A glutamate sat on a helix at the heart of the site, within reach of both the heavy and the light chain of an antibody Fv. It belonged to the target, the phage tail assembly chaperone protein (TAC) from Yoonia. Every structure and outcome described here was computed, and none was measured.

Target sequence: MISNVEFELNGTVYTMRISTNAQVRYQRAAGETFLTGLAAIEKSPSDTERLRRLVWAALSHIDGLNEDAAGDIMDELGIEAAIGKLSEAVAVAYPKAAADASGNGAGPAKMAPAKQ

Starting antibody: VH: EVQLVESGGSVVQPGRALRLSCAASGITFSNGVLYWVRQAPGKGLEWLGVIIAILNIIYYADSVKGRFTISRDNSKNTLYLQMNSLRIEDTAVYYCAKIIYRRGKTVTKDMVWGQGTTVTVSS VL: QSVLTQPRSVSGSPGQSVTISCTGTSSDVGNFNLVSWYQQHPGKAPKFMIYDVSKRPSGVPDRFSGSKSGNTASLIISGLQAEDEADYYCSSNPYSSSAVFGGGTQLTVL

Co-folded model of the target and the binder:
Amino acid sequence: MISNVEFELNGTVYTMRISTNAQVRYQRAAGETFLTGLAAIEKSPSDTERLRRLVWAALSHIDGLNEDAAGDIMDELGIEAAIGKLSEAVAVAYPKAAADASGNGAGPAKMAPAKQ
Amino acid sequence: EVQLVESGGSVVQPGRALRLSCAASGITFSNGVLYWVRQAPGKGLEWLGVIIAILNIIYYADSVKGRFTISRDNSKNTLYLQMNSLRIEDTAVYYCAKIIYRRGKTVTKDMVWGQGTTVTVSS
Amino acid sequence: QSVLTQPRSVSGSPGQSVTISCTGTSSDVGNFNLVSWYQQHPGKAPKFMIYDVSKRPSGVPDRFSGSKSGNTASLIISGLQAEDEADYYCSSNPYSSSAVFGGGTQLTVL
């Protein structure tokens, strides 16, 4: 089951989810996998285009929500809060991913999807 | 069985350095949102650092920026706080904390805290 | 530097309701729905009671609720019980360098 991470703006509840389709939409738009994009933010935290696309992918299950709309949501919610909510959505989707992404020298590894 | 345990607190003189550790069991520090928090005797709570783990983004409170450094060793499941140039006003109980998530139709959150470790800075 | 203002103390009798306020600015409370509340008993670590203004962690009784109006967030405790006697802190901006606690409110149950 894909669990939703929620936030509210101006009375509208938005949900983020890191579904298979979200990751495919990201890959088609960016030319890199979702997990590669996340890892790349660590090296270049000011890469606004990549960051917006990552946030967009998490929201892309919402009809009509394009990358510009994701950028507007980031501005309204606050960019730091948007990053925080994205990180929570990733943690929910990949609860056991961290061992291979650690600072012990392993590159990005395949993350296990959430169980149950 | 989820637990955070801080260690490394001691009595030190001003100007000295000290490294605190926060060891996790039953949860990982590789994702989610992590925190260091302190509480001076008889005072309120103060956020020291906010860690967005998967993106390795770390935000510091202005009161400690430049003196304190947060790091992680995910292979040891341990969060560190390196405290340099310690001052008398850094005397406090130091906590680590992590947001945890409960799955369902809508995600709910909880937070795990350690019991704290005491740092006393006195001459 | 952001400041969240809470009353120094509040009191109530068992079974009654109390409200603890947390007032900031538009940039820390008013524009965002990211206020949290923490309970702390003496000598203990804080406990997460409310997040995102009004949501409860699992295991927090529903007699604890939260709301926001303008630049003021409120923690409401109904059906007050003796064990609710504690210090309560609000917090905002949980994902940023501007993360801040309020000064704390001592709740006494008479």
């Amino acid at each position: 089951m894909i669990s939703n991470v929620e936030f509210e703006l101006n009375g509208t509840v938005y949900t983020m989810r890191i579904s298979t389709n979200a990751q495919v939409r990201y890959q088609r738009a960016a030319g890199e996998t979702f997990l590669t994009g996340l890892a790349a933010i660590e090296k270049s935290p000011s890469d606004t285009e990549r960051l917006r696309r990552l946030v967009w992918a998490a929201l892309s299950h919402i009809d009509g929500l394009n990358e510009d709309a994701a950028g507007d949501i980031m501005d309204e919610l606050g960019i730091e809060a948007a990053i925080g909510k994205l990180s929570e959505a990733v943690a929910v989707a990949y609860p056991k991913a961290a061992a291979d992404a650690s600072g012990n020298g392993a590159g990005p590894a395949k993350m296990a999807p959430a169980k149950q | 069985e989820v637990q955070l345990v801080e260690s490394g607190g001691s009595v030190v003189q001003p100007g000295r350095a000290l490294r605190l550790s926060c060891a996790a069991s039953g949860i990982t520090f590789s994702n989610g949102v992590l925190y260091w928090v302190r509480q001076a005797p008889g005072k309120g709570l103060e956020w020291l650092g906010v860690i967005i783990a998967i993106l390795n983004i770390i935000y510091y409170a202005d009161s400690v920026k430049g003196r304190f450094t947060i790091s992680r060793d995910n292979s040891k499941n341990t969060l560190y706080l390196q405290m340099n140039s310690l001052r008398i006003e850094d005397t406090a109980v130091y906590y680590c904390a992590k947001i945890i998530y409960r799955r369902g139709k809508t995600v709910t959150k909880d937070m795990v805290w350690g019991q704290g470790t005491t740092v006393t800075v006195s001459s | 530097q952001s400041v969240l203002t809470q009353p120094r103390s509040v009191s109530g009798s068992p079974g009654q309701s109390v409200t603890i306020s947390c007032t900031g600015t538009s940039s820390d409370v008013g524009n965002f729905n990211l206020v949290s509340w923490y309970q702390q008993h003496p000598g203990k670590a804080p406990k997460f009671m409310i997040y995102d203004v009004s949501k409860r962690p699992s295991g927090v009784p529903d007699r604890f609720s939260g709301s926001k109006s303008g630049n003021t967030a409120s923690l409401i405790i109904s059906g007050l019980q003796a064990e609710d006697e504690a210090d309560y802190y609000c917090s905002s901006n949980p994902y940023s360098s501007s993360a801040v606690f309020g000064g704390g409110t001592q709740l006494t149950v008479l």

Antibody residues carry H: for the heavy chain or L: for the light, numbered sequentially along each chain. Target residues, such as that glutamate, E88, have no prefix. Each round was compared with the working design, the best one up to that point.

Round 1 made H:V107→M in CDR-H3, where the valine lay against S3, N4, V5 and V92 and shared a backbone hydrogen bond with N4. The variant was superior by the score and became the working design. Methionine kept only the contact with V92. Its longer, flexible side chain may have suited that hydrophobic spot, but the contacts alone did not explain the gain.

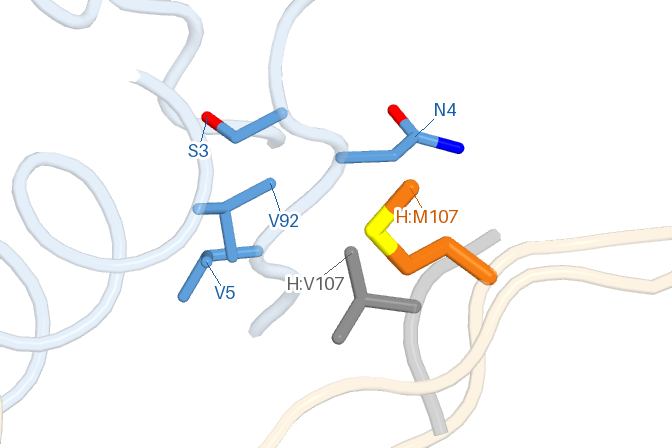
H:V107→M beside S3, N4, V5 and V92, with the old side chain gray, the new one orange and target residues blue. Throughout, dashed lines are the polar contacts of just the one model drawn; the text goes by what most predictions agree on, which may be fewer bonds.

Round 2 tried H:V33→F in CDR-H1, replacing a valine that rested on G84 and E88. By the score, this was far inferior. Phenylalanine reached S87 as well, but the antibody shifted, losing the hydrogen bonds from the H:G32 backbone to S87 and the contact of H:N31 with A91. A glycine such as G84 lets a partner come very close to a helix, and the ring probably needed more room than that close approach left.

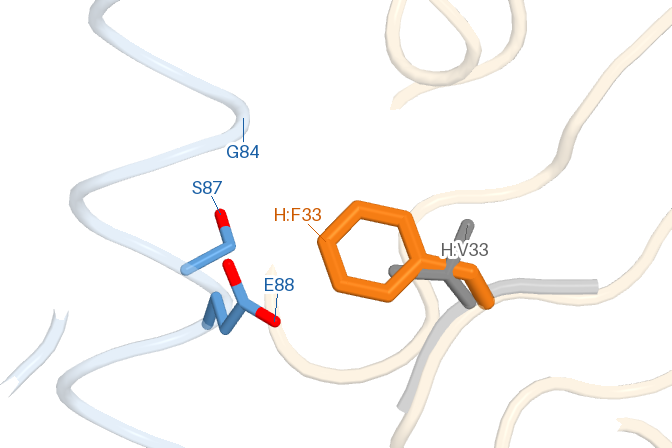
H:V33→F with G84, S87 and E88, the old antibody overlaid on the new pose.

In round 3, H:N31→G removed a CDR-H1 side chain that touched A91 and hydrogen-bonded to the backbone of Y94. The result was far inferior by the score. Glycine merely grazed A98 and D100, the pose moved, and H:G32 again lost its bonds to S87. The asparagine likely anchored this loop, a job glycine is too small and flexible to do.

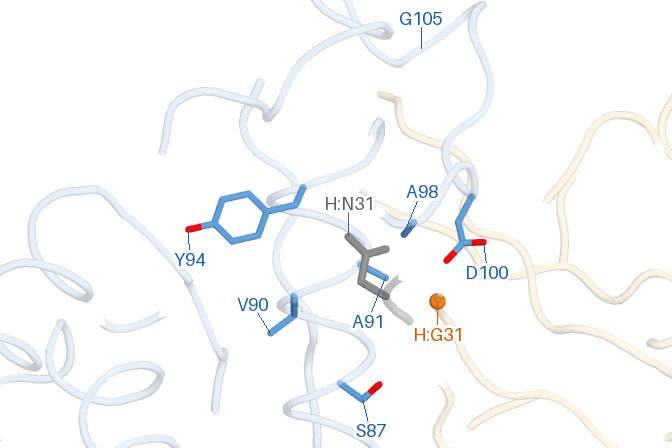
H:N31→G among S87, V90, A91, Y94, A98 and D100.

Round 4 paired H:K109→P in CDR-H3 with L:Y95→G in CDR-L3. The lysine formed a salt bridge with E88, though it lay near the like-charged K85. The tyrosine covered A81, G84, K85 and E88 and hydrogen-bonded to E88. The pair proved far inferior by the score, and no reliable pose emerged. Stripping partners from E88 was a plausible cause, although proline could also have distorted its loop.

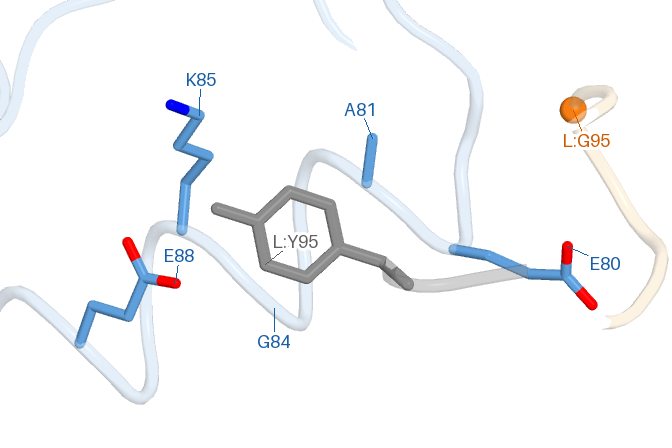
L:Y95→G near A81, G84, K85 and E88, the variant overlaid on the earlier pose.

Round 5 combined H:V33→F with H:A53→I in CDR-H2. The valine sat on G84 and E88, while the alanine just brushed S87. This variant was inferior by the score. Phenylalanine met G84 and S87, and isoleucine found no lasting partner. The antibody shifted, gaining contacts with L38 and A91 but losing the bonds between H:G32 and S87, which again suggested crowding against the helix.

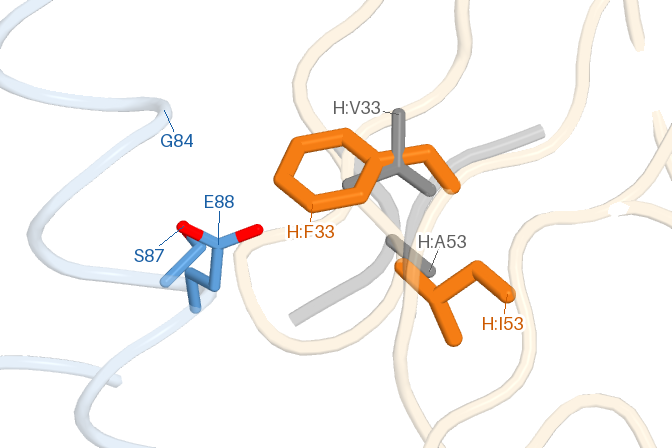
H:V33→F and H:A53→I with G84, S87 and E88, the old antibody overlaid on the new pose.

Round 6 brought H:L55→A in CDR-H2 and L:F32→L in CDR-L1. The old leucine leaned on I41 and I83, and the phenylalanine on L77. Superior by the score, the pair joined the working design. Alanine only skimmed I41, E42, P45 and I83, while the new leucine still touched L77. Elsewhere H:R72 gained a salt bridge with E42, H:N31 reached V90 and H:T28 reached K96, though L:S96 lost its hydrogen bond to E80. Less bulk may have let the antibody settle better, but neither mutation was tested alone.

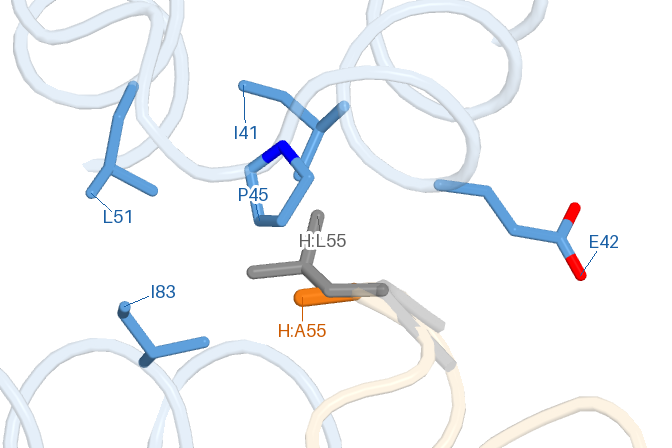
H:L55→A facing I41, E42, P45, L51 and I83.

Round 7 put H:V33→F, over G84 and E88, together with H:I52→L in CDR-H2, where isoleucine touched I83 and G84. The combination came out far inferior by the score. The ring contacted G84, S87 and E88, and leucine kept only I83. As the pose changed, H:N31 let go of V90 and Y94. Reshaping the neighbor apparently did not make room for phenylalanine.

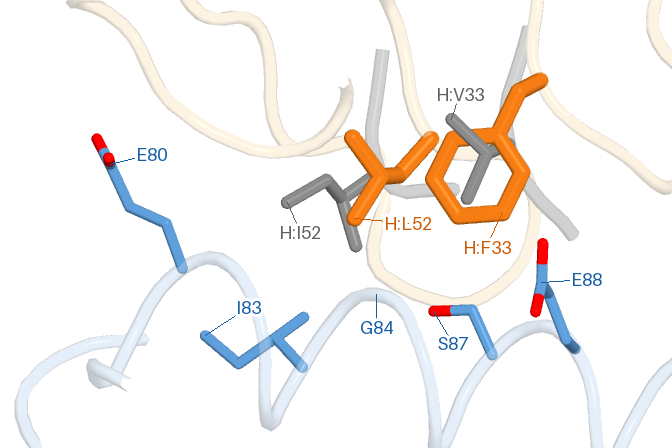
H:V33→F and H:I52→L alongside E80, I83, G84, S87 and E88.

Round 8 made the single mutation H:V33→Y, at the same seat on G84 and E88. It was inferior by the score. Tyrosine touched only G84, and the antibody moved, gaining CDR-H3 contacts while H:N31 lost V90 and Y94. This ring, too, seemed oversized for the space.

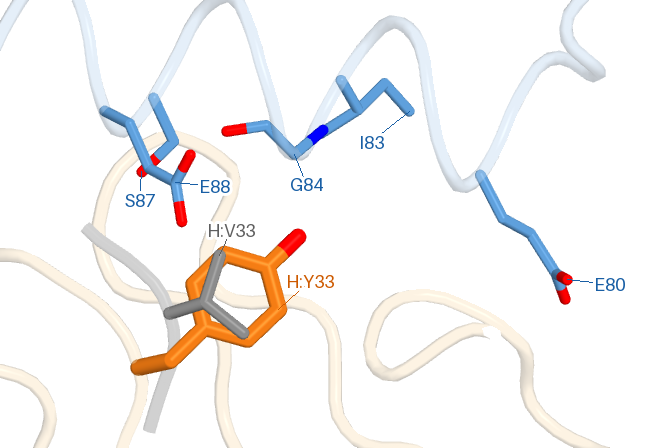
H:V33→Y next to E80, I83, G84, S87 and E88.

In round 9, H:V33→G removed the side chain on G84 and E88, and H:N56→R replaced a CDR-H2 asparagine that lightly touched E42. By the score, the variant was far inferior. Glycine held no stable contact, arginine formed a salt bridge with D100, and the pose shifted. Valine may have filled a space that glycine left empty, or arginine may have drawn the antibody out of position.

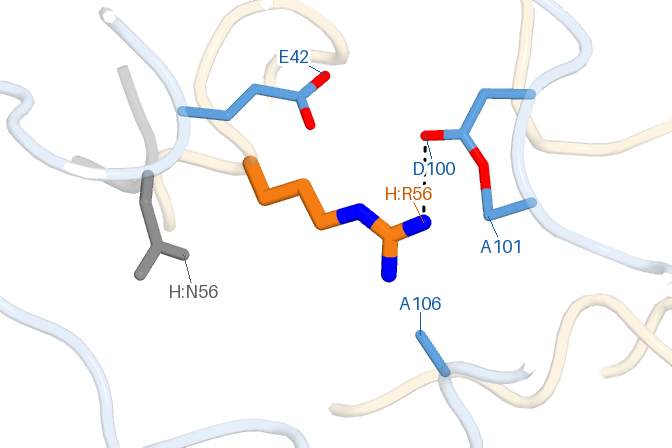
H:N56→R with E42, D100, A101 and A106.

Round 10 tested L:Y95→H. In the working design, this tyrosine spanned A81, G84, K85 and E88, with hydrogen bonds to K85 and E88. Histidine was inferior by the score. It still touched A81, G84 and K85 and bonded to E88, but lost the bond to K85 and the packing against E88. The shorter ring probably could not serve both charged residues as tyrosine did.

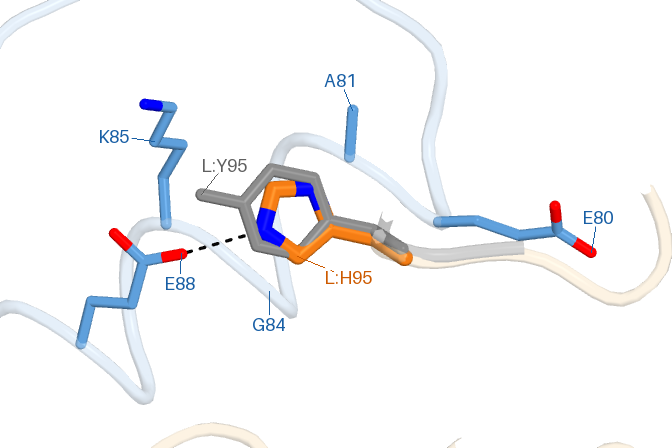
L:Y95→H beside E80, A81, G84, K85 and E88.

Round 11 joined H:N56→R, at the fringe of E42, with H:Y101→S in CDR-H3. That tyrosine lay against V5, E88 and V92 and hydrogen-bonded to E88. Together they were far inferior by the score. Arginine now rested on E42, while serine scarcely reached V92. Losing a ring that linked strand and helix was the likelier cause, though the pairing left this uncertain.

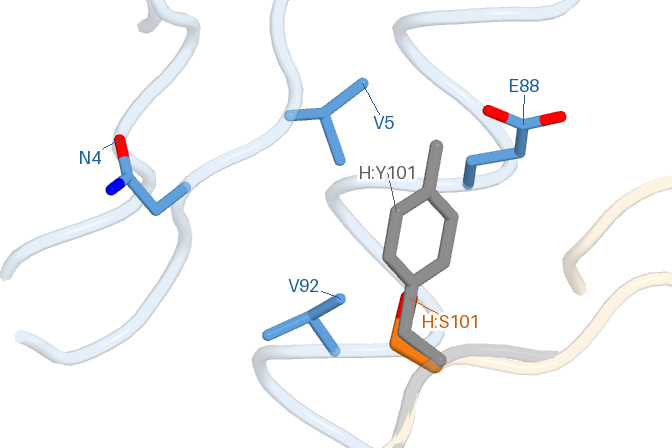
H:Y101→S among N4, V5, E88 and V92.

Round 12 introduced H:Y59→H in CDR-H2 and L:D52→N in CDR-L2. The tyrosine leaned on E80, and the aspartate formed a salt bridge with K85. This pair was superior by the score and was carried forward. Histidine stayed against E80 and added a hydrogen bond to it, asparagine bonded to the backbone of E6, and H:N31 picked up M111. Shedding a negative charge near E6 and E8 may have offset the lost salt bridge, but the credit could not be divided between the mutations.

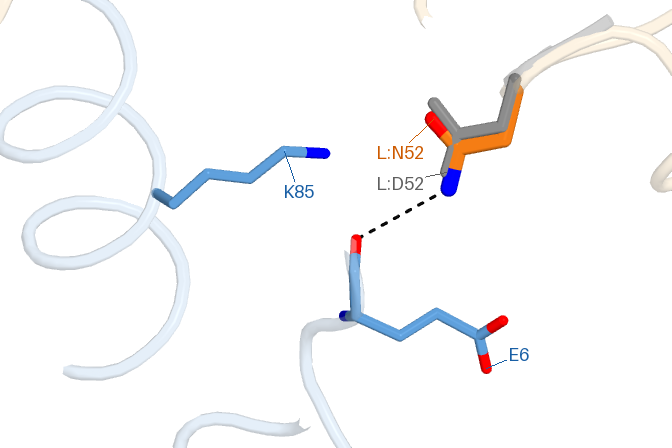
L:D52→N with E6 and K85.

Round 13 coupled H:G32→N in CDR-H1 with L:Y95→G. The glycine's backbone bonded to S87, and the tyrosine covered A81, G84, K85 and E88. The outcome was far inferior by the score. With no trustworthy pose, there were no new contacts to read. Loss of the tyrosine and crowding near S87 were both possible reasons.

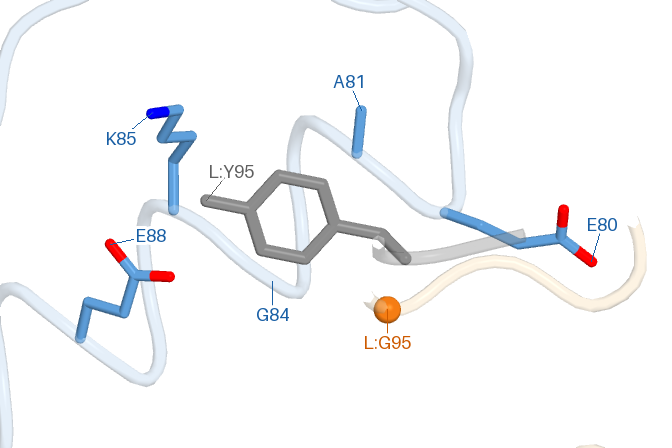
L:Y95→G near A81, G84, K85 and E88, the variant overlaid on the earlier pose.

Round 14 applied H:V33→F alone to the updated working design, whose valine still sat on G84 and E88. It was far inferior by the score. The antibody could not be placed with confidence, in keeping with the idea that a ring did not fit here.

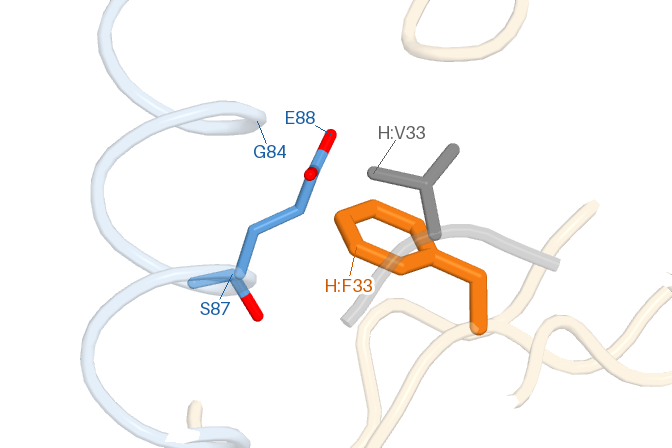
H:V33→F with G84, S87 and E88.

The best design overall came from round 12 and carried H:L55→A, H:Y59→H, H:V107→M, L:F32→L and L:D52→N. It was far superior to the start by the score, with a confidently predicted interface.

Its sequence: VH: EVQLVESGGSVVQPGRALRLSCAASGITFSNGVLYWVRQAPGKGLEWLGVIIAIANIIHYADSVKGRFTISRDNSKNTLYLQMNSLRIEDTAVYYCAKIIYRRGKTMTKDMVWGQGTTVTVSS VL: QSVLTQPRSVSGSPGQSVTISCTGTSSDVGNLNLVSWYQQHPGKAPKFMIYNVSKRPSGVPDRFSGSKSGNTASLIISGLQAEDEADYYCSSNPYSSSAVFGGGTQLTVL

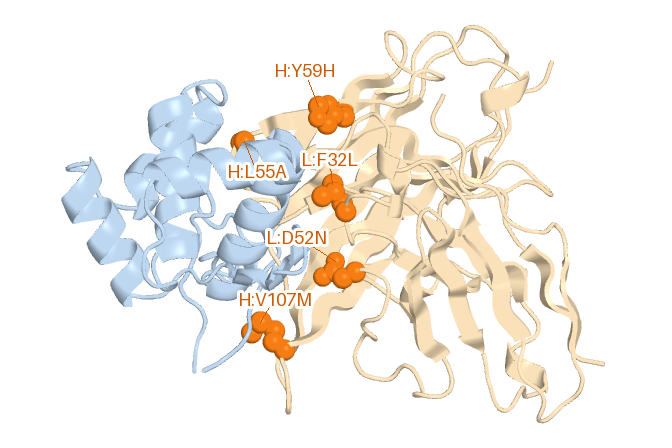
The whole final complex, with the target pale blue, the antibody pale orange and side chains that differ from the start as orange spheres.

The predictions favored a close fit along the target helix from E80 to V92. Around E88 they favored tyrosines at L:95 and H:101, which could both pack and hydrogen-bond, and a lysine at H:109, although only L:95 was tested alone. In CDR-H1 they favored a compact valine at H:33 over G84, an asparagine at H:31 to hold the backbone of Y94, and a glycine at H:32 bonded to S87. H:I52 and H:I54 supplied hydrophobic contact nearby, and methionine was preferred to valine at H:107, beside V92.

Toward the edges, judging from paired mutations, the predictions favored smaller hydrophobic residues at H:55 and L:32, a histidine at H:59 facing E80, and a neutral amide at L:52 near E6. They argued against an aromatic ring at H:33, glycine at H:31, and combinations that cut away the side chains surrounding E88.